Nanobody variants against a Cutaneotrichosporon SnoaL-like domain-containing protein

The surface this nanobody covers on its target, a SnoaL-like domain-containing protein from Cutaneotrichosporon, consists of a helix and neighbouring strands and loops, with hydrophobic side chains bordered by lysines. All structures and binding effects here are computed, not measured.

Target: MTNHNVSNINGDISPKISSLVQRLYSASDVGPAGHQHYVDLYAPDATLVMGPATFHGHDGILGWRQKGWEAVAGRTHICQGVFAGKNPNEVMMHGTVAYDMKDGTRKEGIEWAARLLTDGGDEPKIKFYQVFITQK

Starting binder: QVQLVQSGGGLVQAGGSLRLSCAASVRDFSTFAMGWYRQAPGKQRELVADISTDGSTKYADSGKGRFTISRDNAKNTVYLQMNRLKPEDTAVYYCHAADVFTGIDEAWGQGTQVTVSS

A model of the two together, with the target as the first chain:
């Protein structure tokens, strides 16, 4: 049963960008059947950054999704805050994530932060998404 | 569980070279970005070099041109070749690993002392 994925929206954030953030974390928690739906949130030339690694375009992001779900049975993101950036198409977020692993273990209370840039269209797409995540 | 075992440090005179090694106990080393950090007494740990899953490298200014990071995925091992060493390179060097596909597996090596005498 899925609770709110996103709460505590701060600053002058358009409803369309707020909706995109909500869809991002909802789609993030859908497993392999949802890979293409997740990728479709991104512009074709988008960049995803995880630590020192960068994944380019739909093919790169799809590969990242596929590889990241090989050992994972389930994910539950909770986005605890969304904050307007300097530009209208920039937002910062933070929250937690829990993982149910295929070996039966569960990892929870994992904190993350992220920076997201969108294009400026009527149907905004993700142009840049950078995630900072570290287990304590 | 990711476990990292380091080797290759020691005492060397200024101008000399050392090669640090870090072997990882993981099922799929190819999903890990690897890095070398160092910490001198009384200072914060700082990045020296990293190498991504695709082989792309980044270097801190302090070692650029003198240090080379490389990886051998067949041996689950990352290396730091340090040339033209200076006394200011004296520090404990730490290997770091992070799975960039899940973001949930991360580890540090035990540390290797490098001492550069004048």
């Amino acid at each position: 049963m899925t609770n709110h994925n996103v709460s505590n929206i701060n600053g002058d954030i358009s409803p369309k960008i707020s909706s995109l953030v909500q869809r991002l974390y909802s789609a993030s928690d859908v497993g392999p059947a949802g890979h293409q739906h997740y990728v479709d949130l991104y512009a074709p030339d988008a960049t995803l950054v995880m630590g020192p690694a960068t994944f380019h375009g739909h093919d790169g992001i799809l590969g990242w999704r596929q590889k990241g779900w090989e050992a994972v049975a389930g994910r539950t993101h909770i986005c605890q805050g969304v904050f307007a950036g300097k530009n209208p198409n920039e937002v910062m977020m933070h929250g937690t994530v829990a993982y149910d692993m295929k070996d039966g273990t569960r990892k929870e209370g994992i904190e993350w932060a992220a920076r997201l840039l969108t294009d400026g269209g009527d149907e905004p797409k993700i142009k840049f998404y950078q995630v900072f995540i570290t287990q304590k | 569980q990711v476990q990292l075992v380091q080797s290759g440090g020691g005492l060397v005179q200024a101008g000399g070279s050392l090669r640090l090694s870090c072997a990882a106990s993981v099922r799929d080393f190819s999903t890990f970005a690897m890095g070398w950090y160092r910490q001198a007494p009384g200072k914060q740990r700082e990045l020296v070099a990293d190498i991504s899953t695709d082989g792309s490298t980044k270097y801190a200014d302090s070692g650029k041109g003198r240090f080379t990071i490389s990886r051998d995925n067949a041996k689950n091992t990352v290396y730091l070749q340090m040339n033209r060493l200076k006394p200011e390179d004296t520090a404990v060097y730490y290997c770091h690993a992070a799975d960039v596909f899940t973001g949930i597996d991360e580890a540090w090596g035990q540390g290797t002392q490098v001492t550069v005498s004048s």

Numbering is sequential along each chain, not by an antibody scheme. Replacements are always in the binder, and each variant is made from and compared with the parent, the best design so far.

1. In p.Asp50Met/p.Ile104Trp, CDR2's Asp50 starts out grazing target Pro52, while CDR3's Ile104 rests against target Tyr99, Met101, Lys107 and Ile110. The computed result is weaker binding. No reliable pose emerges. Tryptophan may be too bulky there, but either replacement could be responsible.

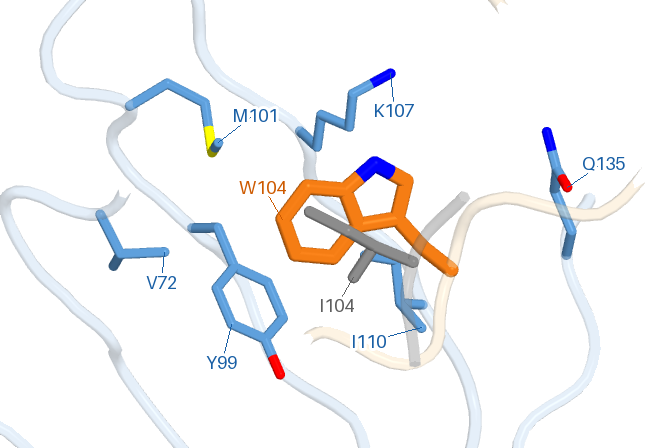
p.Ile104Trp near target Tyr99, Met101, Lys107 and Ile110, with the old side chain gray, the new one orange and target residues blue. These views use one predicted model apiece and draw its polar contacts as dashes; some don't hold up in repeat predictions, and the text doesn't count them.

2. Next is p.Thr31Leu/p.Ile104Leu/p.Glu106Asp. CDR1's Thr31 leans on target Lys67, Ile104 fills the patch just described, and CDR3's Glu106 brushes target Gln135. The predicted association is weaker than the parent's. The pose is uncertain, so contacts cannot show which change matters.

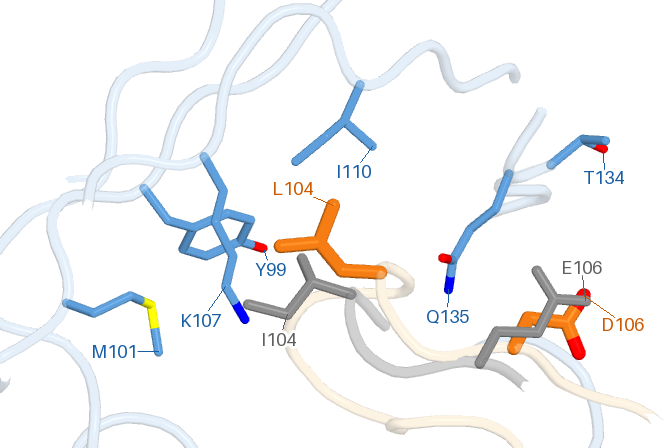
p.Ile104Leu/p.Glu106Asp near target Tyr99, Lys107, Ile110 and Gln135.

3. With p.Gly103Phe, a ring replaces a CDR3 glycine that only just reaches target Ile133. The modelled interaction suffers badly. No dependable pose is found; perhaps a rigid aromatic group does not fit this space.

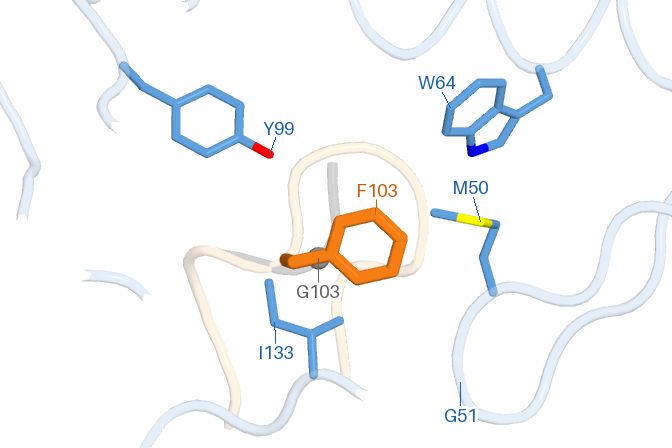
p.Gly103Phe near target Met50, Trp64 and Ile133.

4. Consider p.Val100Trp/p.Ile104Arg. CDR3's Val100 touches target Met50 and Ala53 and hydrogen-bonds through the backbone to target Trp64, while Ile104 holds its mostly hydrophobic patch. Predicted affinity is sharply lowered. The binder's placement becomes uncertain. Added bulk at 100 could be to blame, as could a positive charge beside target Lys107.

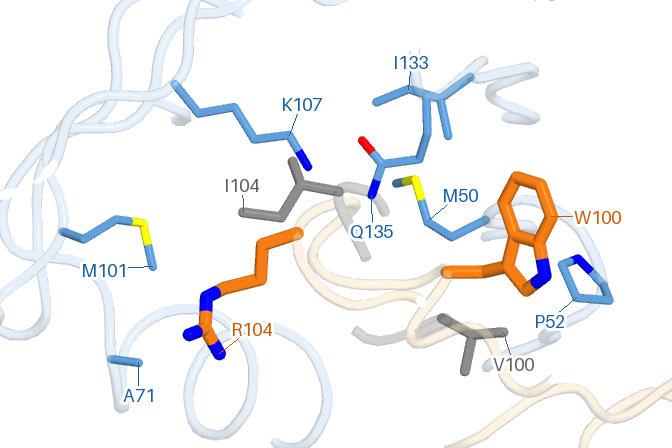
p.Val100Trp/p.Ile104Arg near target Met50, Pro52, Met101 and Lys107.

5. The replacement p.Phe101Tyr adds a hydroxyl to a CDR3 ring lying against target Phe55, Trp64 and Lys67. Binding is computed to be tighter, and this becomes the parent. Tyrosine keeps all those partners, and binder Ser52 now meets target Pro52. The hydroxyl shows no hydrogen bond, so a small change in seating may explain the gain.

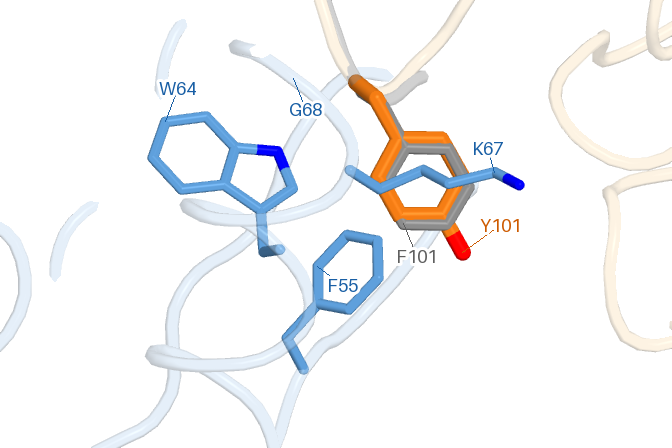
p.Phe101Tyr with target Phe55, Trp64 and Lys67.

6. In p.Thr53Val, the outgoing CDR2 threonine makes only glancing contact with target Ala53. The modelled association is stronger, so Val53 is carried forward. Its contact is just as light and does not explain the result, though a methyl may suit this nonpolar edge better than a hydroxyl.

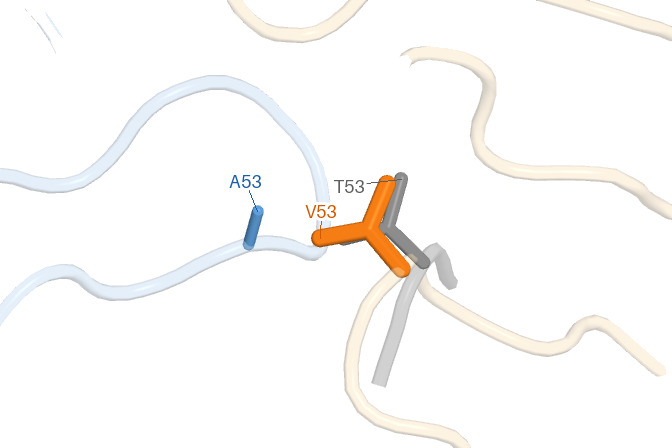
p.Thr53Val beside target Ala53.

7. For p.Val100Met, the parent's valine sits against target Ala53, with the backbone hydrogen bond to target Trp64. The predicted interaction suffers greatly. There is no trustworthy pose, which suggests that even a flexible side chain can be too long here.

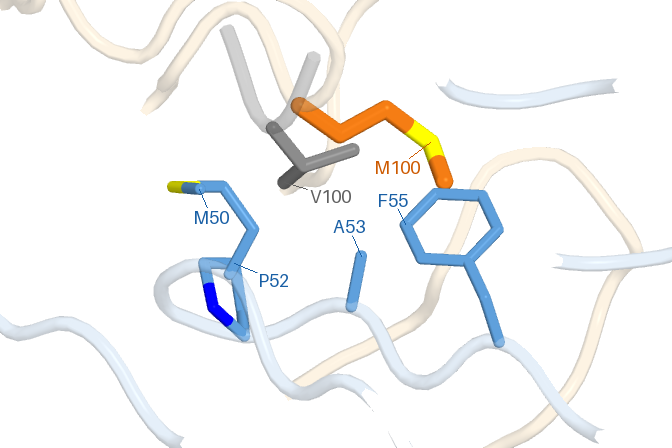
p.Val100Met near target Met50, Pro52, Ala53 and Phe55.

8. Take p.Gly103Asp/p.Ile104Val. Both old residues now make backbone hydrogen bonds to target Gln135, and Ile104 still covers its patch. Expected affinity drops steeply. The pose is unresolved. Aspartate may put a charge in nonpolar surroundings and valine may underfill the patch, but the effects cannot be separated.

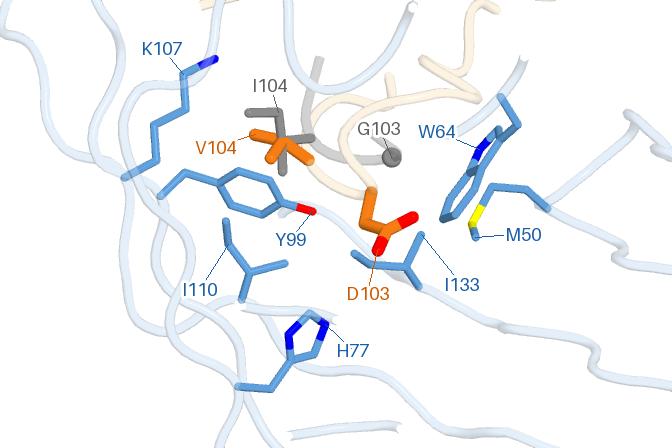
p.Gly103Asp/p.Ile104Val near target Met50, Tyr99, Ile110 and Ile133.

9. The variant p.Thr102Ile alters a CDR3 residue that touches target Gly68 and has a backbone hydrogen bond to target Tyr99. Computed binding is about the same, and the parent stays. Isoleucine keeps the bond and trades Gly68 for packing against target Val72 and Tyr99, while binder Ile104 loses target Met101. Gains and losses probably cancel.

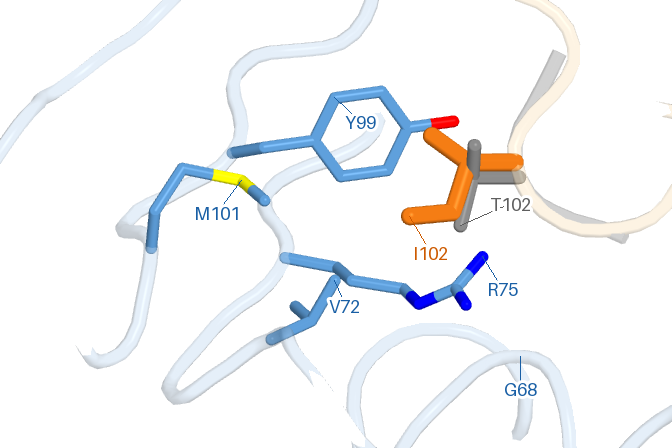
p.Thr102Ile among target Gly68, Val72, Tyr99 and Met101.

10. With p.Thr102Tyr, the same threonine beside target Gly68 and Tyr99 gives way to a ring. The predicted association is much weaker. Tyrosine does hydrogen-bond to the backbone of target Lys67 and Ala71, and contacts target Gly68, Ala71 and Val72. Binder Val53 and Tyr101 gain contacts too. However, binder Thr31 loses target Lys67, and binder Ile104 loses target Met101 and Gln135. The ring seems to make room by shifting its neighbours.

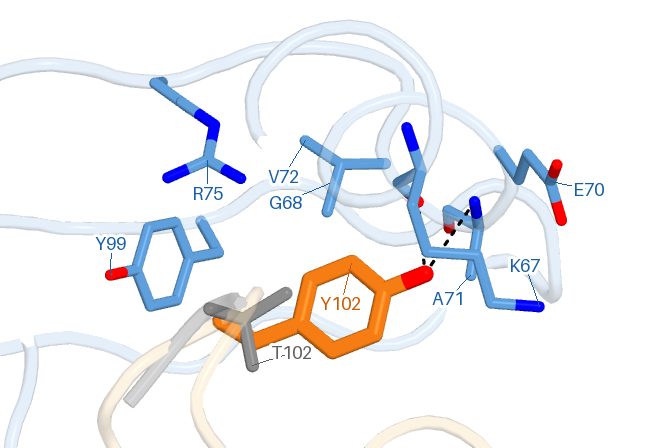
p.Thr102Tyr with target Lys67, Gly68, Ala71 and Val72.

11. In p.Val100Phe/p.Ile104His, rings replace the valine against target Ala53 and the isoleucine against target Tyr99, Met101, Lys107 and Ile110. The modelled interaction suffers severely. No convincing pose results. Both sites may prefer aliphatic shapes, though this pair isolates neither.

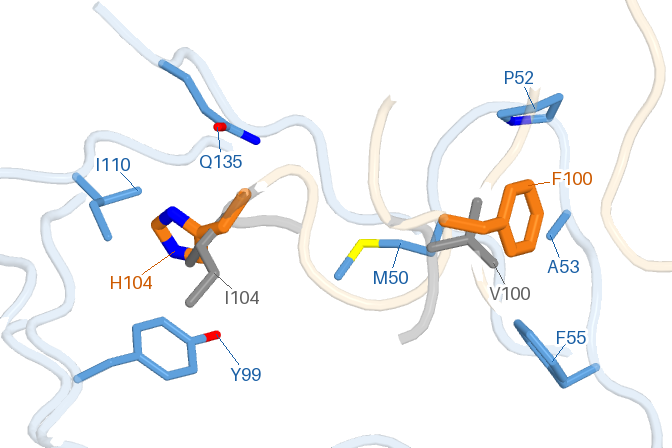
p.Val100Phe/p.Ile104His laid onto the parent's pose, near target Ala53, Phe55, Tyr99 and Ile110.

12. Now consider p.Val100Trp alone, at the valine next to target Ala53 and Trp64. Predicted affinity is greatly lowered. The pose is again unreliable. Together with the methionine result, this points to a tight size limit at 100.

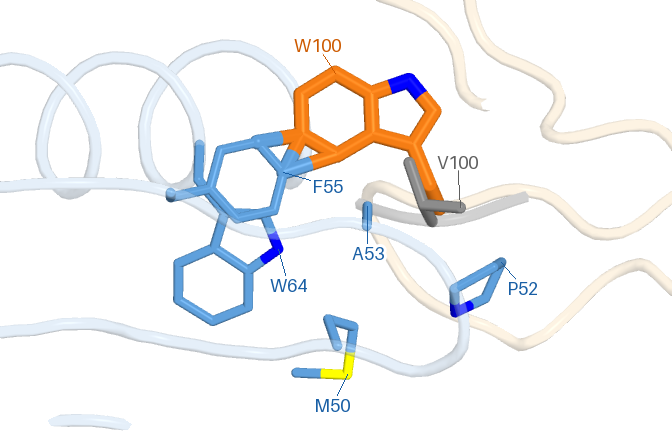
p.Val100Trp near target Met50, Pro52, Ala53 and Trp64.

13. The variant p.Thr31Arg/p.Thr102Leu/p.Gly103Met changes residues contacting, respectively, target Lys67, target Gly68 and Tyr99, and target Gln135. Computed binding is tighter, and all three enter the parent. Arg31 hydrogen-bonds to the backbone of target Lys67. Leu102 lies against target Gly68, Val72, Tyr99 and Met101, and Met103 reaches target Met50 and Ile133; both keep their backbone hydrogen bonds. Binder Ser30, Val53 and Tyr101 gain contacts with target Lys67, Phe55 and Gly68 respectively, while binder Asp105 loses its salt bridge to target Lys107. Fuller hydrophobic packing is a plausible reason, but no single replacement can take the credit.

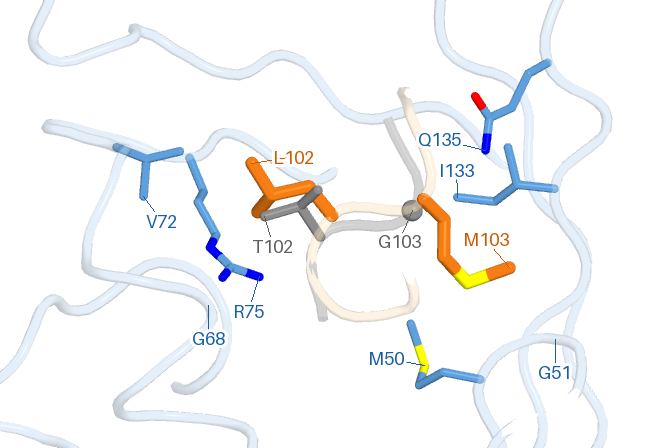
p.Thr102Leu/p.Gly103Met among target Met50, Gly68, Val72 and Ile133.

14. With p.Tyr101Met, a flexible chain replaces the ring set against target Phe55, Trp64, Lys67 and Gly68. The association is predicted to be far weaker. No firm pose is obtained, suggesting that the site needs a flat aromatic face and not merely hydrophobicity.

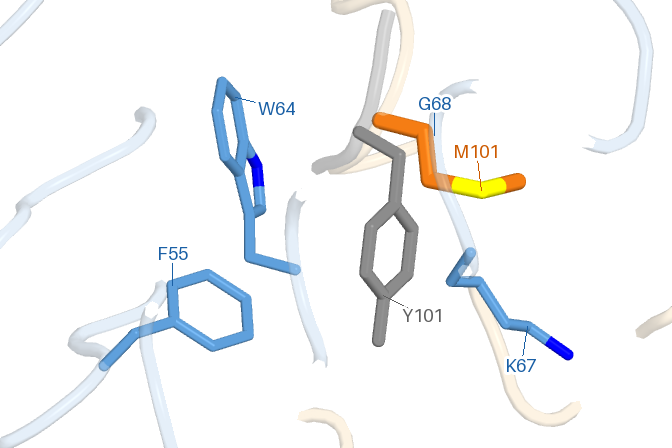
p.Tyr101Met laid onto the parent's pose, near target Phe55, Trp64, Lys67 and Gly68.

15. In p.Ser52Met/p.Tyr101Asp, the same ring is replaced, along with a CDR2 serine that skims target Pro52 and Ala53. The modelled interaction suffers heavily. The pose is in doubt. Losing the ring could be enough, judging by the previous variant, so Met52's part is unknown.

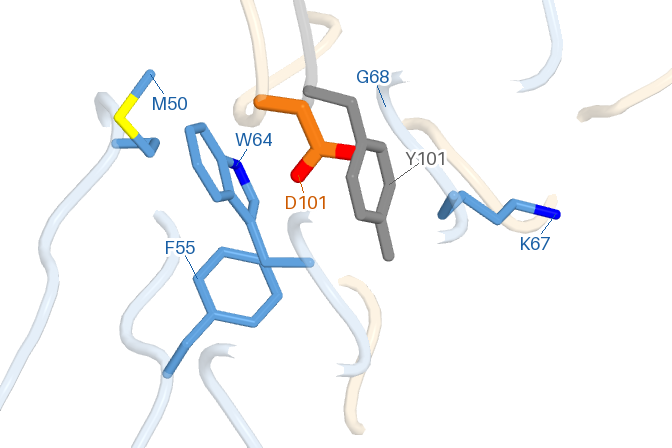
p.Tyr101Asp laid onto the parent's pose, near target Phe55, Trp64 and Lys67.

16. Take p.Asp99Leu, at a CDR3 aspartate that hardly reaches target Gln135. Expected affinity falls a long way. No credible pose remains, and so light a contact does not explain that. The aspartate might help hold the loop's shape.

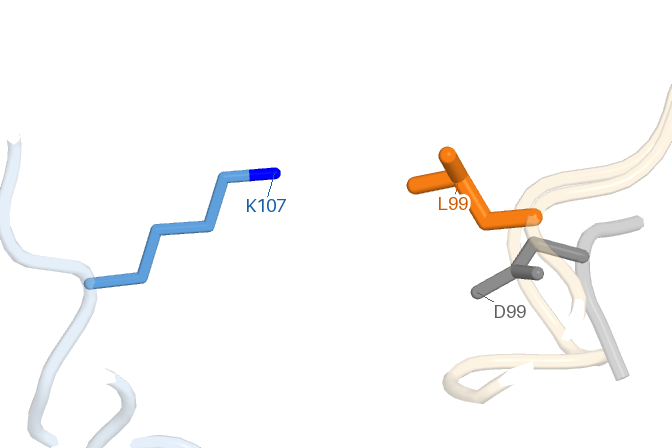
p.Asp99Leu with target Lys107.

17. The pair p.Ala33Val/p.Ala98Ile enlarges a CDR1 alanine touching target Pro52 and a CDR3 alanine with no lasting target contact. Binding is computed to be tighter, and both are kept. Val33 and Ile98 each press on target Pro52, and binder Met103 adds target Gly51. The branched side chains probably enclose the proline better, though their shares are unknown.

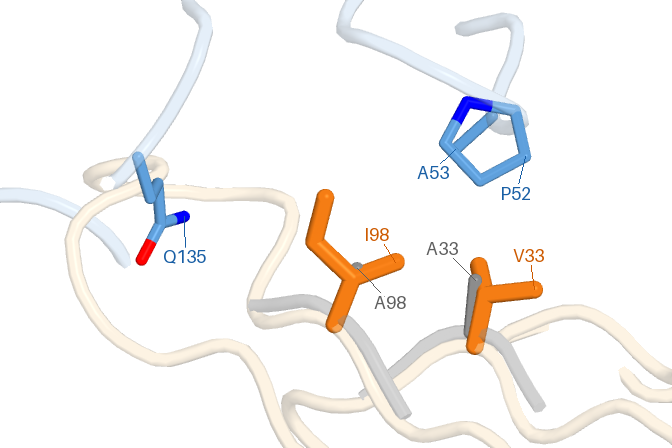
p.Ala33Val/p.Ala98Ile near target Pro52 and Ala53.

18. In p.Asp28Glu/p.Ser30Arg/p.Val33Leu, all three sites are in CDR1. Asp28 forms a salt bridge with target Lys67 while lying near target Glu70, Ser30 hydrogen-bonds to that lysine, and Val33 touches target Pro52. The predicted association is much weaker, so the parent stays. Glu28 loses the bridge but remains near the like charge, Arg30 finds no stable partner, and Leu33 still touches the proline. Binder Arg31 and Asp105 gain salt bridges to target Glu70 and Lys107, but binder Val53, Val100 and Tyr101 each lose packing. The looser hold on target Lys67 and the lost packing probably outweigh the new bridges.

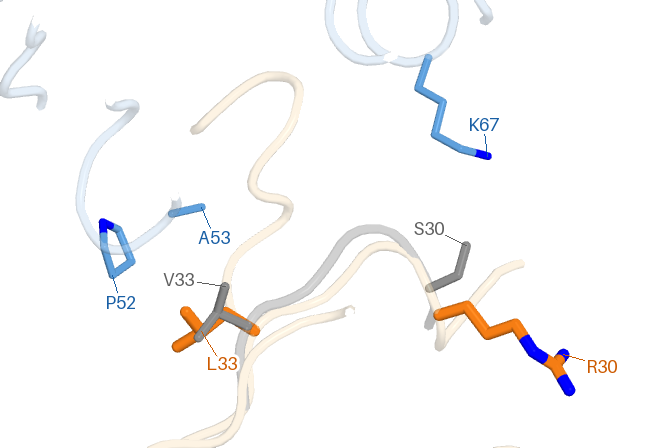
p.Ser30Arg/p.Val33Leu near target Pro52, Ala53 and Lys67.

The best design overall is variant 17, carrying p.Thr31Arg/p.Ala33Val/p.Thr53Val/p.Ala98Ile/p.Phe101Tyr/p.Thr102Leu/p.Gly103Met. It is predicted to bind far better than the start, and its interface is modelled with confidence.

Final binder: QVQLVQSGGGLVQAGGSLRLSCAASVRDFSRFVMGWYRQAPGKQRELVADISVDGSTKYADSGKGRFTISRDNAKNTVYLQMNRLKPEDTAVYYCHAIDVYLMIDEAWGQGTQVTVSS

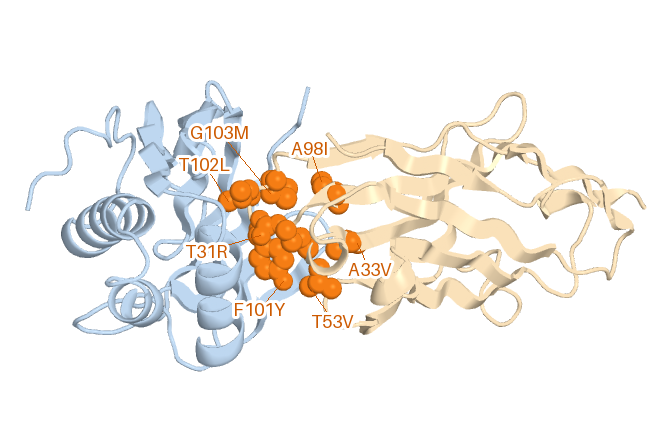
The final complex, with the target pale blue, the binder pale orange and side chains that differ from the start as orange spheres.

The predictions favor an interface carried by binder positions 100 to 104, with backbone hydrogen bonds to target Trp64, Tyr99 and Gln135. They call for a compact valine at 100 and an aromatic ring at 101, preferably tyrosine, against target Phe55 and Trp64. Leucine at 102 and methionine at 103 do well as part of a group, reaching target Val72 and Met50 respectively. Isoleucine is the safe choice at 104, although it was never replaced alone.

Around that core, the models favor branched hydrophobic residues at binder 33 and 98 against target Pro52, valine at binder 53, and binder Asp28, Ser30 and Arg31 holding target Lys67. They argue against enlarging binder Val100, removing the ring at 101, putting rings at 102 or 103, swapping binder Asp99 for leucine, or trading established contacts for new salt bridges.